# A minibinder at the active-site cleft of a bacterial S1 peptidase

A serine in the motif that typically supplies the nucleophile of trypsin-like enzymes marked the binding site on this target, a bacterial peptidase S1 domain-containing protein.

Target sequence: MLRMLLGAFCFCTLPCKAIVFEATGDPGHNTTAPTGAFANSGWQYEGTYGSYLGTMIAPQYFITAQHIGTQGTTFTSSGIFNGGSDITYNIDTAANGGLGYWDISGTDLRLFKIQGTFSTYAPLYTGSSEVGMTMEINGRGGPRGADVIVGGTLQGWEATSPDGVARWGSNTVSSIYSSAVGNLLTATFSASGTAEEATLSNGDSGGGVFVNDGGIWKLAGVNYSVDGMFDTNNTVGDGSEFNAALTDRGGLYQGSDAFGWTFIPQLPVDNPSSMYASRISTSSAEIMAITAVPEPGSALLAMLALSFAVFPRRRITRRA

Starting minibinder, 64 residues: MKKLARVGNYELTDIIESDDGTVTLVLRNIDADDPDDEENIQKNTIPEEDFDEEDLDGFGFTEV

A model of the two together, with the target as the first chain:
């Protein structure tokens, strides 16, 4: 693209907001808790971790993306998520032998332990049947930007900078991709997709991806990446590369200056860009081994069992 | 074929180091009927001094 620009007008600096929607560029879209079919689908389990999101998954643990690094020493269940007041938790930075987090082997997943106890937390999807499931996607990234027009056809929108506002959207799990950072759930950004069709942009990392498993919403993924970067040409170093959410990648180049640009042919069928989320189910055993807190009633159950042994049940003894 | 990275419908399947000081990344459209057909192969050539195989993780992706 060359742009130009040509706009002779000042760009409006209106706040624009995270998760890119296919249907709308409205910055106020889906900035409060979902209702209807998506009520209680996962948004309520999200919280802020620095500039990103994380998801409460156990009484003392939240999960987020490893690649965002350390974003501070607190996690906040903001009132916009929980329907009440902001609740801020200190992270236990001495946990795990002083490291302060756990990285899940071979993945982009990172867990933190908090000082305190979450009043609610997400169930994890532990099955293997994600493909075809409806997703609810949460993120705090940047919004829909400038039109991407290829050969006179609108094919998507450029990514923009994060604005600090969380949003939710929907999609459908299209496939599982086996990558260098583990298994990823994939979902396409389709022009003919779901009513709340959404994909990720810069700043959405760490947000939770929930699937509807037989009527129960469970955390199935953590936002990781999108297809990118893109370019209208294959010239290295000309500064023309961009990120975008595309309903059709056809006629564009994908890749990087570092490893080169690969042309994506324009075909009759749309070739949308995809989002990628770290797949929870393939790491659930390792996650649960970390989050396993001795059941608060384990000692109590043992004590109750001992109490029953001391007070035998009333017996009717056969009289000889 | 060995999968090293993915860009669009293409998978990175080979890394070829040449005597002329370049590295060639071979990308194949593995969803095609014949991924070894020339029309399903693209090649990106870069200077060896600019190539760091450890940075291949994430090629074709943008972290969000």
């Amino acid at each position: 693209m060359l742009r130009m620009l040509l706009g002779a007008f000042c760009f409006c600096t209106l706040p624009c907001k995270a998760i890119v929607f296919e249907a709308t560029g409205d910055p106020g879209h889906n900035t409060t808790a979902p209702t209807g079919a998506f009520a209680n689908s996962g948004w309520q389990y999200e919280g802020t971790y620095g500039s990103y999101l994380g998801t409460m998954i156990a009484p003392q643990y939240f999960i987020t993306a490893q690649h965002i690094g350390t974003q501070g020493t607190t996690f906040t269940s903001s009132g916009i998520f929980n329907g009440g007041s902001d609740i801020t938790y200190n992270i236990d930075t001495a946990a795990n032998g002083g490291l302060g987090y756990w990285d899940i082997s071979g993945t982009d997943l990172r867990l933190f332990k908090i000082q305190g106890t979450f009043s609610t937390y997400a169930p994890l999807y532990t099955g293997s049947s994600e493909v075809g499931m409806t997703m609810e996607i949460n993120g705090r990234g940047g919004p829909r930007g400038a039109d991407v027009i290829v050969g006179g056809t609108l094919q998507g929108w450029e990514a923009t900078s994060p604005d600090g506002v969380a949003r939710w959207g929907s999609n459908t799990v299209s496939s599982i991709y086996s990558s260098a950072v583990g298994n990823l759930l994939t979902a396409t950004f389709s022009a003919s997709g779901t009513a709340e069709e959404a994909t990720l942009s810069n700043g959405d990392s760490g947000g939770g991806v929930f699937v509807n498993d037989g009527g129960i919403w469970k955390l199935a993924g953590v936002n990781y990446s999108v297809d990118g970067m893109f370019d209208t040409n294959n010239t290295v170093g000309d500064g023309s590369e961009f990120n975008a959410a595309l309903t059709d990648r056809g006629g564009l180049y994908q890749g990087s200056d570092a490893f080169g640009w690969t042309f994506i042919p324009q075909l009759p069928v749309d070739n949308p860009s995809s989002m990628y989320a770290s797949r929870i189910s393939t790491s659930s055993a390792e996650i649960m081994a970390i989050t396993a807190v001795p059941e608060p009633g384990s000692a109590l159950l043992a004590m109750l069992a001992l109490s029953f042994a001391v007070f035998p049940r009333r017996r009717i003894t056969r009289r000889a | 074929m060995k999968k090293l990275a993915r860009v669009g419908n293409y998978e990175l399947t080979d890394i070829i180091e040449s005597d002329d000081g370049t590295v060639t990344l071979v990308l194949r459209n593995i969803d095609a009927d014949d991924p070894d057909d020339e029309e399903n192969i693209q090649k990106n050539t870069i200077p060896e001094e600019d190539f760091d195989e450890e940075d291949l993780d994430g090629f074709g992706f943008t972290e969000v």

Every structure and binding outcome here was a prediction, with no measured affinity behind it. Each candidate was made from, and compared with, the best design up to that point, called the parent sequence.

In the starting model, binder residues Gly60 to Val64 ran along the cleft, hydrogen-bonded to the target backbone, and ended beside that serine, Ser205. The body of the binder met a target loop carrying Phe259 and the strand following it.

## The Phe259 loop and the entrance to the cleft

Candidate 1, with p.Asn44Asp and p.Glu63Asn, was a far poorer predicted binder. In the parent sequence, binder Asn44 had hydrogen-bonded to the backbone of target Phe259, while binder Glu63 lay against target His67 and Tyr224. The variant could not be placed reliably, so there were no new contacts to inspect. Aspartate lacks the hydrogen-bond donor of asparagine and may have brought an unwelcome charge to the loop, but either mutation could have been responsible.

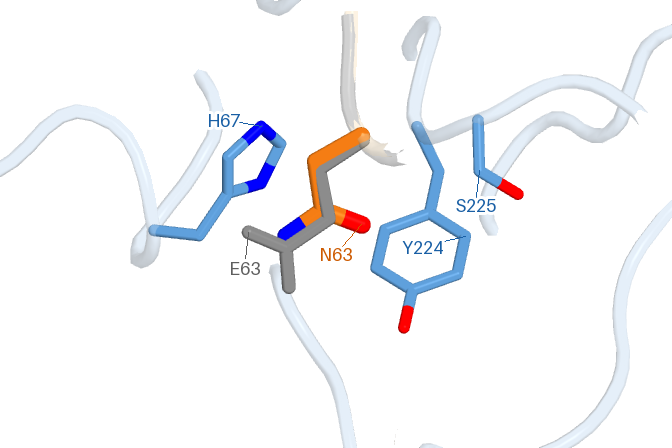
The p.Glu63Asn mutation beside target His67, Tyr224 and Ser225, with the old side chain in gray, the new one in orange and target residues in blue. Each close-up shows one of several predicted models, with close polar atoms joined by dashes; the description keeps to bonds found in a majority of the models.

In candidate 2, p.Phe59Lys with p.Gly60Phe was computed to be unfavorable. Binder Lys59 still touched target Phe259 but gave up the contact its predecessor had made with Gly255. Binder Phe60 kept the backbone hydrogen bonds to target Gly228 and Gln254, and its ring added no contact. Elsewhere in the binder, Tyr10 and Asp57 gained interactions while Gly8 and Asp55 lost them. Losing either an aromatic ring or a flexible glycine could have accounted for the decline.

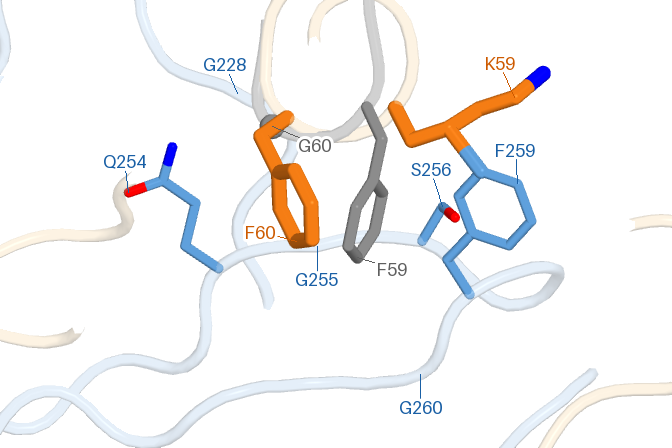
The p.Gly60Phe and p.Phe59Lys mutations with target Gly228, Gln254, Gly255 and Phe259.

Candidate 3 carried only p.Leu56Ala, which was predicted to be harmful. This position on the binder's helix touched target Phe259 both before and after, so no lost partner explained the result. A methyl group probably covered less of the target's ring than the longer leucine had.

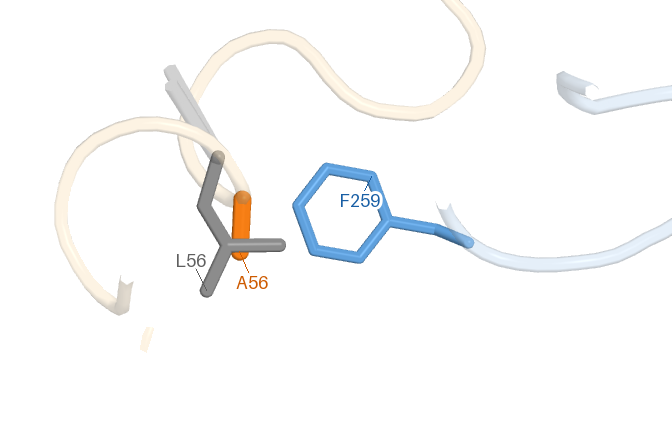
The p.Leu56Ala mutation next to target Phe259.

Pairing p.Asn44Gln with p.Phe51Ile in candidate 4 was predicted to be strongly deleterious. The longer amide of binder Gln44 bonded to the backbone of target Trp261 instead of Phe259. Binder Ile51 still reached target Phe259, though without an aromatic ring, and binder Gln42 no longer rested against target Thr262. The shifted hydrogen bond and the reshaped hydrophobic surface were both plausible causes.

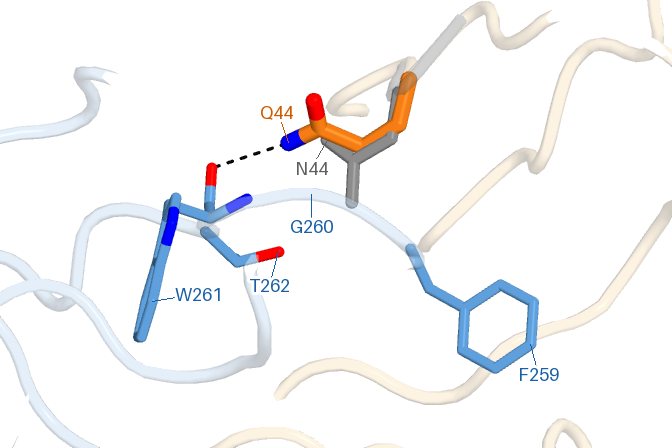
The p.Asn44Gln mutation along target Phe259, Gly260, Trp261 and Thr262.

## The binder's strands and C-terminus

Candidate 5 combined p.Gln42Phe and p.Phe61Glu and was a poorer predicted binder. Binder Phe42 stayed against target Thr262 but could not reproduce the glutamine's hydrogen bond to the Phe263 backbone. In the cleft, binder Glu61 remained near target Tyr276 and traded contact with Tyr177 for a hydrogen bond to Ser225. That bond, and a new one from the backbone of binder Arg6 to target Tyr177, apparently did not make up for the losses.

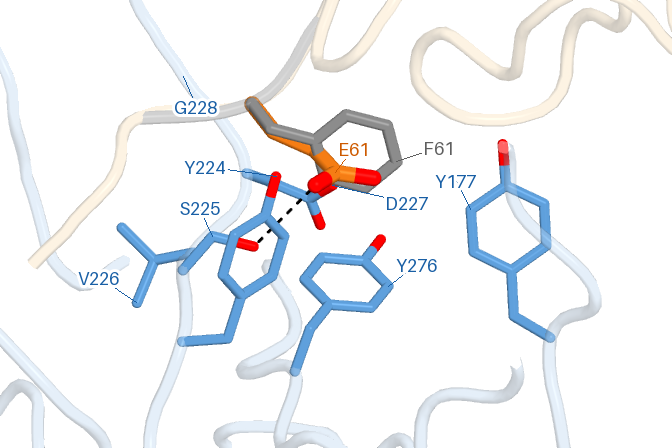
The p.Phe61Glu mutation among target Tyr177, Ser225, Gly228 and Tyr276.

For candidate 6, p.Asn44Ile plus p.Val64Thr was computed to be highly unfavorable, and no dependable binding arrangement emerged. Binder Val64 had occupied the pocket lined by target Leu200, Ser201, Tyr224 and Val226, next to Ser205. Threonine offered a similar shape with added polarity, whereas isoleucine at binder position 44 removed side-chain hydrogen bonding altogether. This candidate alone could not separate the two effects.

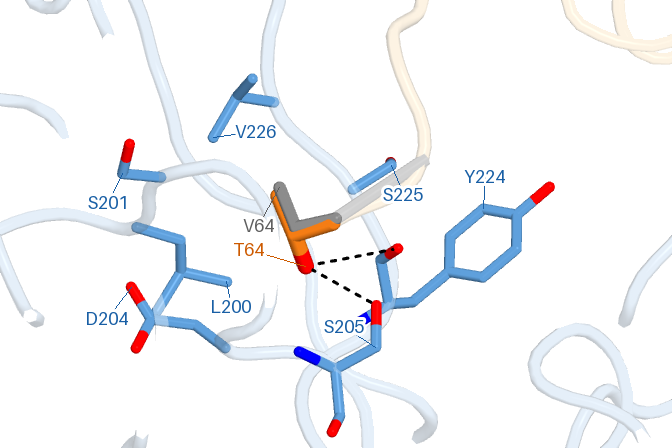
The p.Val64Thr mutation with target Leu200, Ser205, Tyr224 and Val226.

By itself, p.Ile46Asp made candidate 7 a much poorer predicted binder. Ile46, on the binder's third strand, had been part of the hydrophobic cluster around target Phe259, and the variant had no trustworthy placement. The likely reason was the cost of burying a carboxylate beside a nonpolar ring that could not replace its surrounding water.

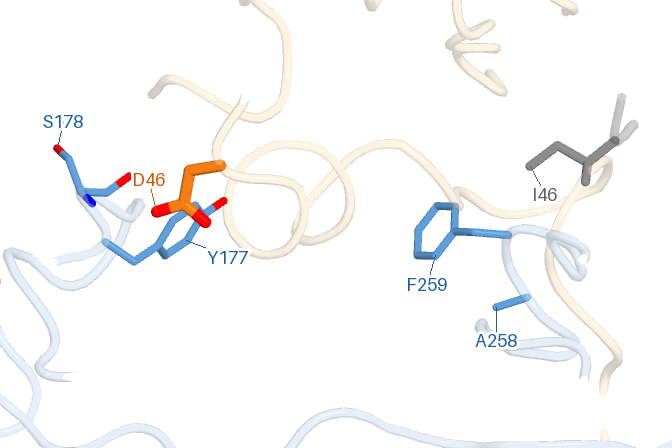
The p.Ile46Asp variant laid onto the parent's pose, with target Ala258 and Phe259.

Candidate 8, carrying p.Phe61Tyr and p.Val64Thr, was predicted to be neutral and was not kept. Binder Tyr61 hydrogen-bonded to target Tyr177 while staying against Tyr276. Binder Thr64 occupied the valine's pocket and added hydrogen bonds to target Ser205 and the Tyr224 backbone, which perhaps only repaid the cost of desolvating its hydroxyl. Tolerance of threonine here suggested that Ile44 had been the larger problem in candidate 6.

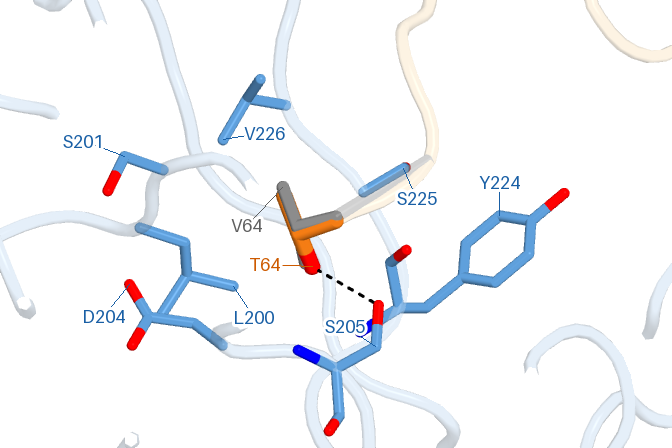
The p.Val64Thr mutation near target Asp204, Ser205, Tyr224 and Ser225.

## The N-terminal loop and the sheet facing Phe259

Together, p.Asn9Lys and p.Ile46Glu were predicted to be very harmful in candidate 9. Binder Asn9 had only grazed target Arg249 and Asn271, and the variant yielded no convincing complex. Lysine near that arginine might have contributed, but the simpler reading followed candidate 7: an acid at binder position 46 did not suit target Phe259.

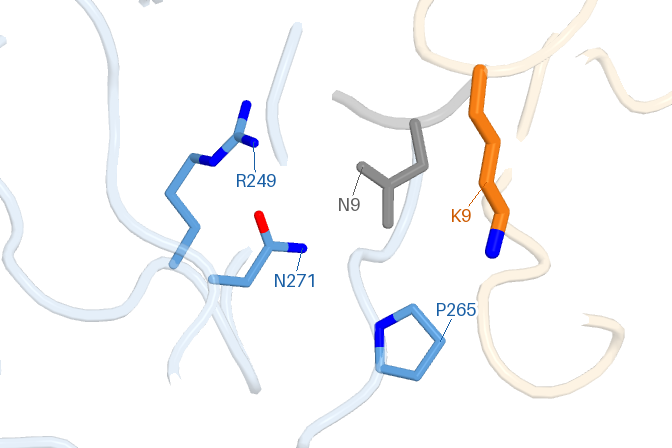
The p.Asn9Lys variant laid onto the parent's pose, with target Arg249, Pro265 and Asn271.

Candidate 10 introduced p.Arg6Gln and p.Leu25Tyr, a pair predicted to be harmless but no improvement. Binder Gln6 largely withdrew from target Tyr177, where the arginine had rested. Binder Tyr25 kept the leucine's contact with target Phe259, while binder Ile46 and Phe51 lost theirs, as though the larger ring had taken over from its neighbors. The starting design remained the parent sequence.

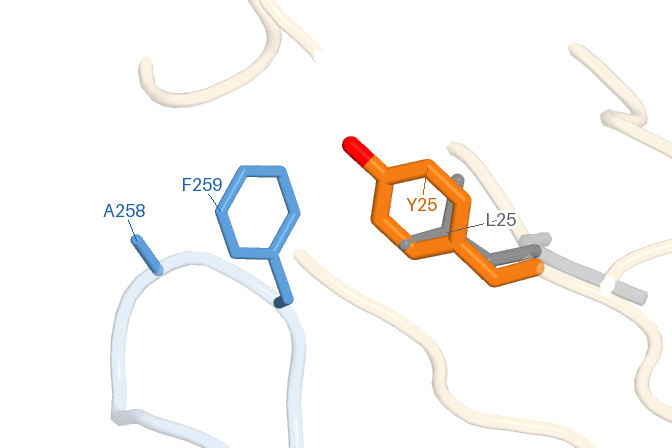
The p.Leu25Tyr mutation beside target Ala258 and Phe259.

## The target backbone around Gly260

With p.Phe59Tyr and p.Phe61Arg, candidate 11 was a better predicted binder and became the parent sequence. Binder Tyr59 preserved the ring contacts with target Gly255 and Phe259 and added hydrogen bonds to the backbone of Phe259 and Gly260. Binder Arg61 hydrogen-bonded to target Tyr177 and stayed against Tyr276, and binder Asp57 gained a bond to the backbone of target Ala180. Tyrosine seemed well suited to a loop offering both a ring and exposed peptide groups, although neither mutation was tested alone.

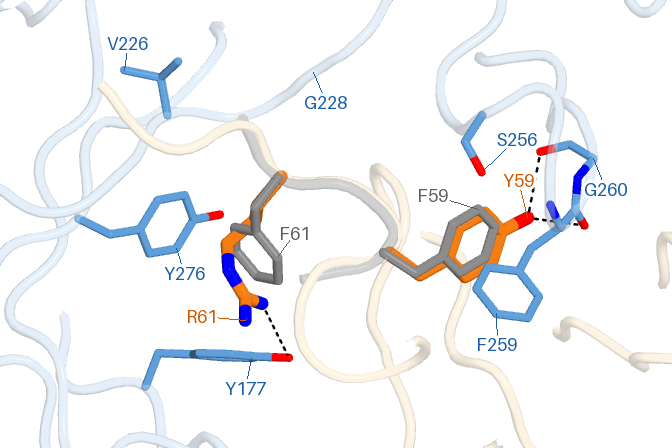
The p.Phe61Arg and p.Phe59Tyr mutations with target Tyr177, Phe259, Gly260 and Tyr276.

The single mutation in candidate 12, p.Asn44His, was predicted to be beneficial and was carried forward. Binder His44 gave up the asparagine's bond to the target Phe259 backbone, lay along Phe259, Gly260 and Trp261, and hydrogen-bonded to Thr262. The imidazole probably helped by combining a broad, flat surface with hydrogen bonding, which aspartate, glutamine and isoleucine could not offer to the same degree.

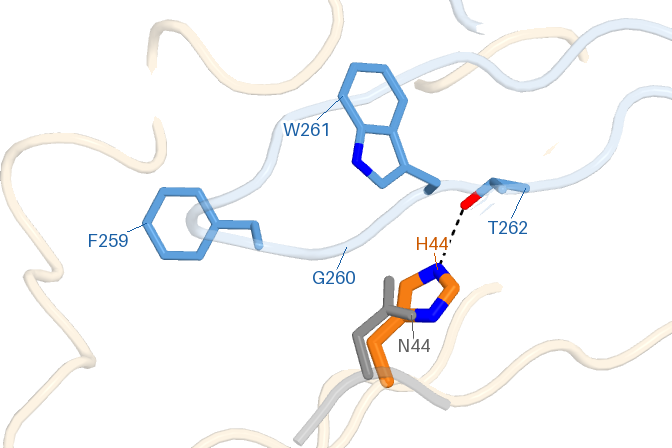
The p.Asn44His mutation with target Phe259, Gly260, Trp261 and Thr262.

## The surfaces around Gln254, Thr262 and Tyr177

In candidate 13, p.Lys3Pro with p.Val7Phe was predicted to be neutral, leaving the parent sequence unchanged. Binder position 3 had no persistent target contact as either lysine or proline. Binder Phe7 met the same target residues as the valine, Gln254 and Thr262, so the extra bulk found no new partner.

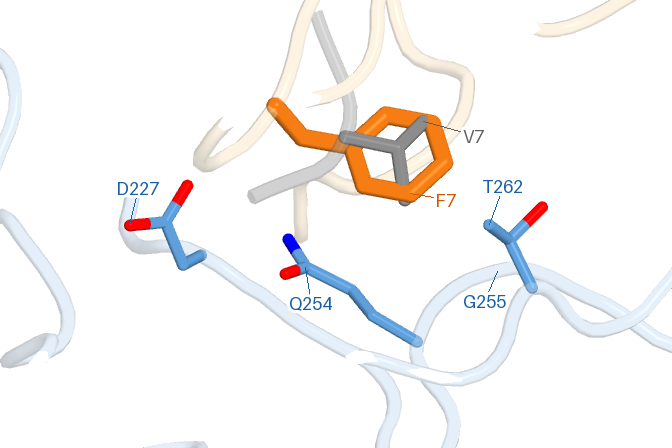
The p.Val7Phe mutation near target Asp227, Gln254, Gly255 and Thr262.

Candidate 14 joined p.Val7Phe to the reversion p.Arg61Phe; it was computed to be favorable and became the parent sequence. Binder Phe7 now reached target Gly255 as well as Gln254 and Thr262. Binder Phe61 lost the arginine's interactions with target Tyr177 but kept those with Tyr276 and the Gly228 backbone. Binder Lys2 settled against target Ser179 and Ala180, and binder Lys3 formed a backbone hydrogen bond with target Ser178, while binder His44 and Asp57 gave up some contact. The gain may have come from this N-terminal engagement, which proline could have hindered in candidate 13, but neither mutation could be credited alone.

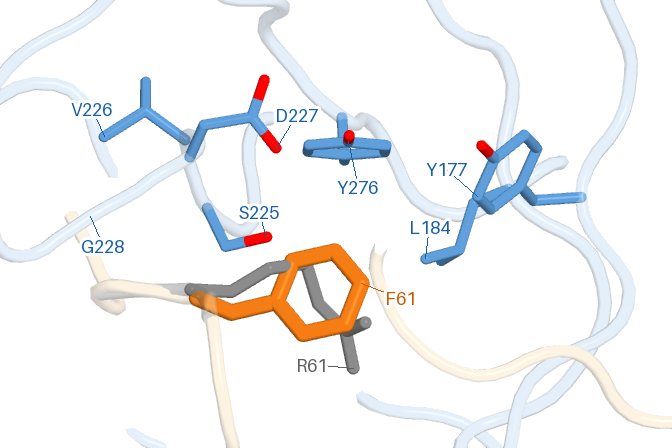
The p.Arg61Phe mutation among target Tyr177, Leu184, Gly228 and Tyr276.

Candidate 15, with p.Arg6His and p.Gln42Arg, was a far poorer predicted binder. In the parent sequence, the backbone of binder Arg6 had bonded to target Arg249, and binder Gln42 had lain against target Thr262 and Phe263, bonding to the latter's backbone. The variant could not be positioned with any certainty. Both candidates that replaced Gln42 fared worse, hinting that its amide mattered, though each carried a second mutation.

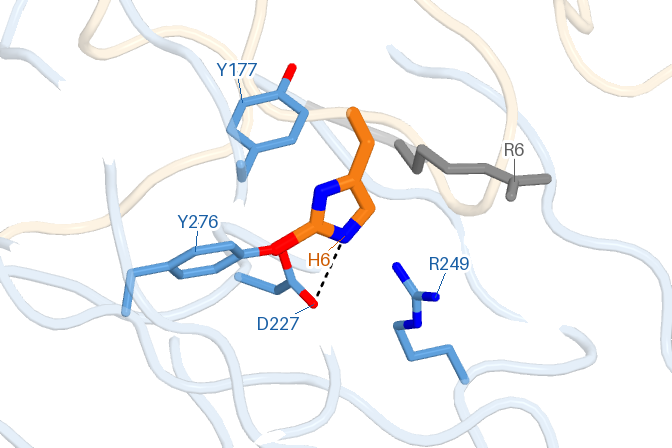
The p.Arg6His mutation with target Tyr177, Asp227, Arg249 and Tyr276.

## The whole interface

Candidate 14 was the best design overall and a far better predicted binder than the start, from which it differed by p.Val7Phe, p.Asn44His and p.Phe59Tyr.

Final sequence: MKKLARFGNYELTDIIESDDGTVTLVLRNIDADDPDDEENIQKHTIPEEDFDEEDLDGYGFTEV

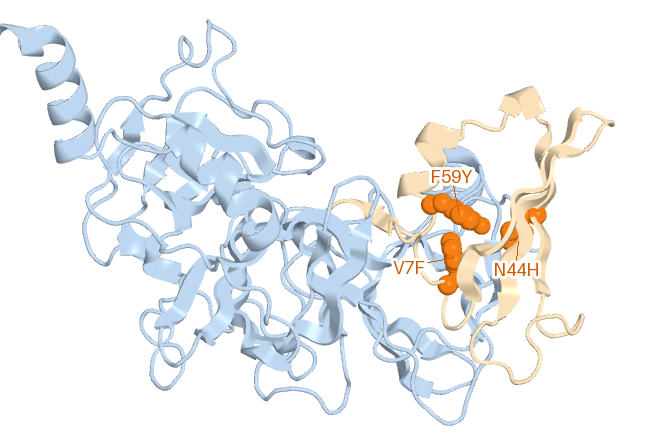
The final complex, with the target in pale blue, the binder in pale orange and the side chains that differ from the start as orange spheres.

The predictions favored a binder that enclosed target Phe259 in hydrophobic side chains while running a strand through the cleft. Single mutations supported binder Ile46 and Leu56 in that enclosure, which also included Leu25, Phe51 and Tyr59. Along the adjoining target loop and strand, the models preferred side chains that could both pack and hydrogen-bond: most clearly binder His44 and, less certainly, Tyr59 and Gln42. Binder Phe7 covered target Gln254 and Thr262, though its benefit appeared only in combination.

In the cleft, the favored design kept backbone hydrogen bonds along binder residues 60 to 64, a ring at position 61 against target Tyr276, and a small branched residue at position 64 beside target Ser205. Extra hydroxyls at those two positions brought no predicted gain. The predictions argued against an acid at binder position 46 or a shortened side chain at 56 and, from paired mutations only, against aspartate, glutamine or isoleucine at 44, lysine at 59, glutamate at 61 and replacement of Gln42.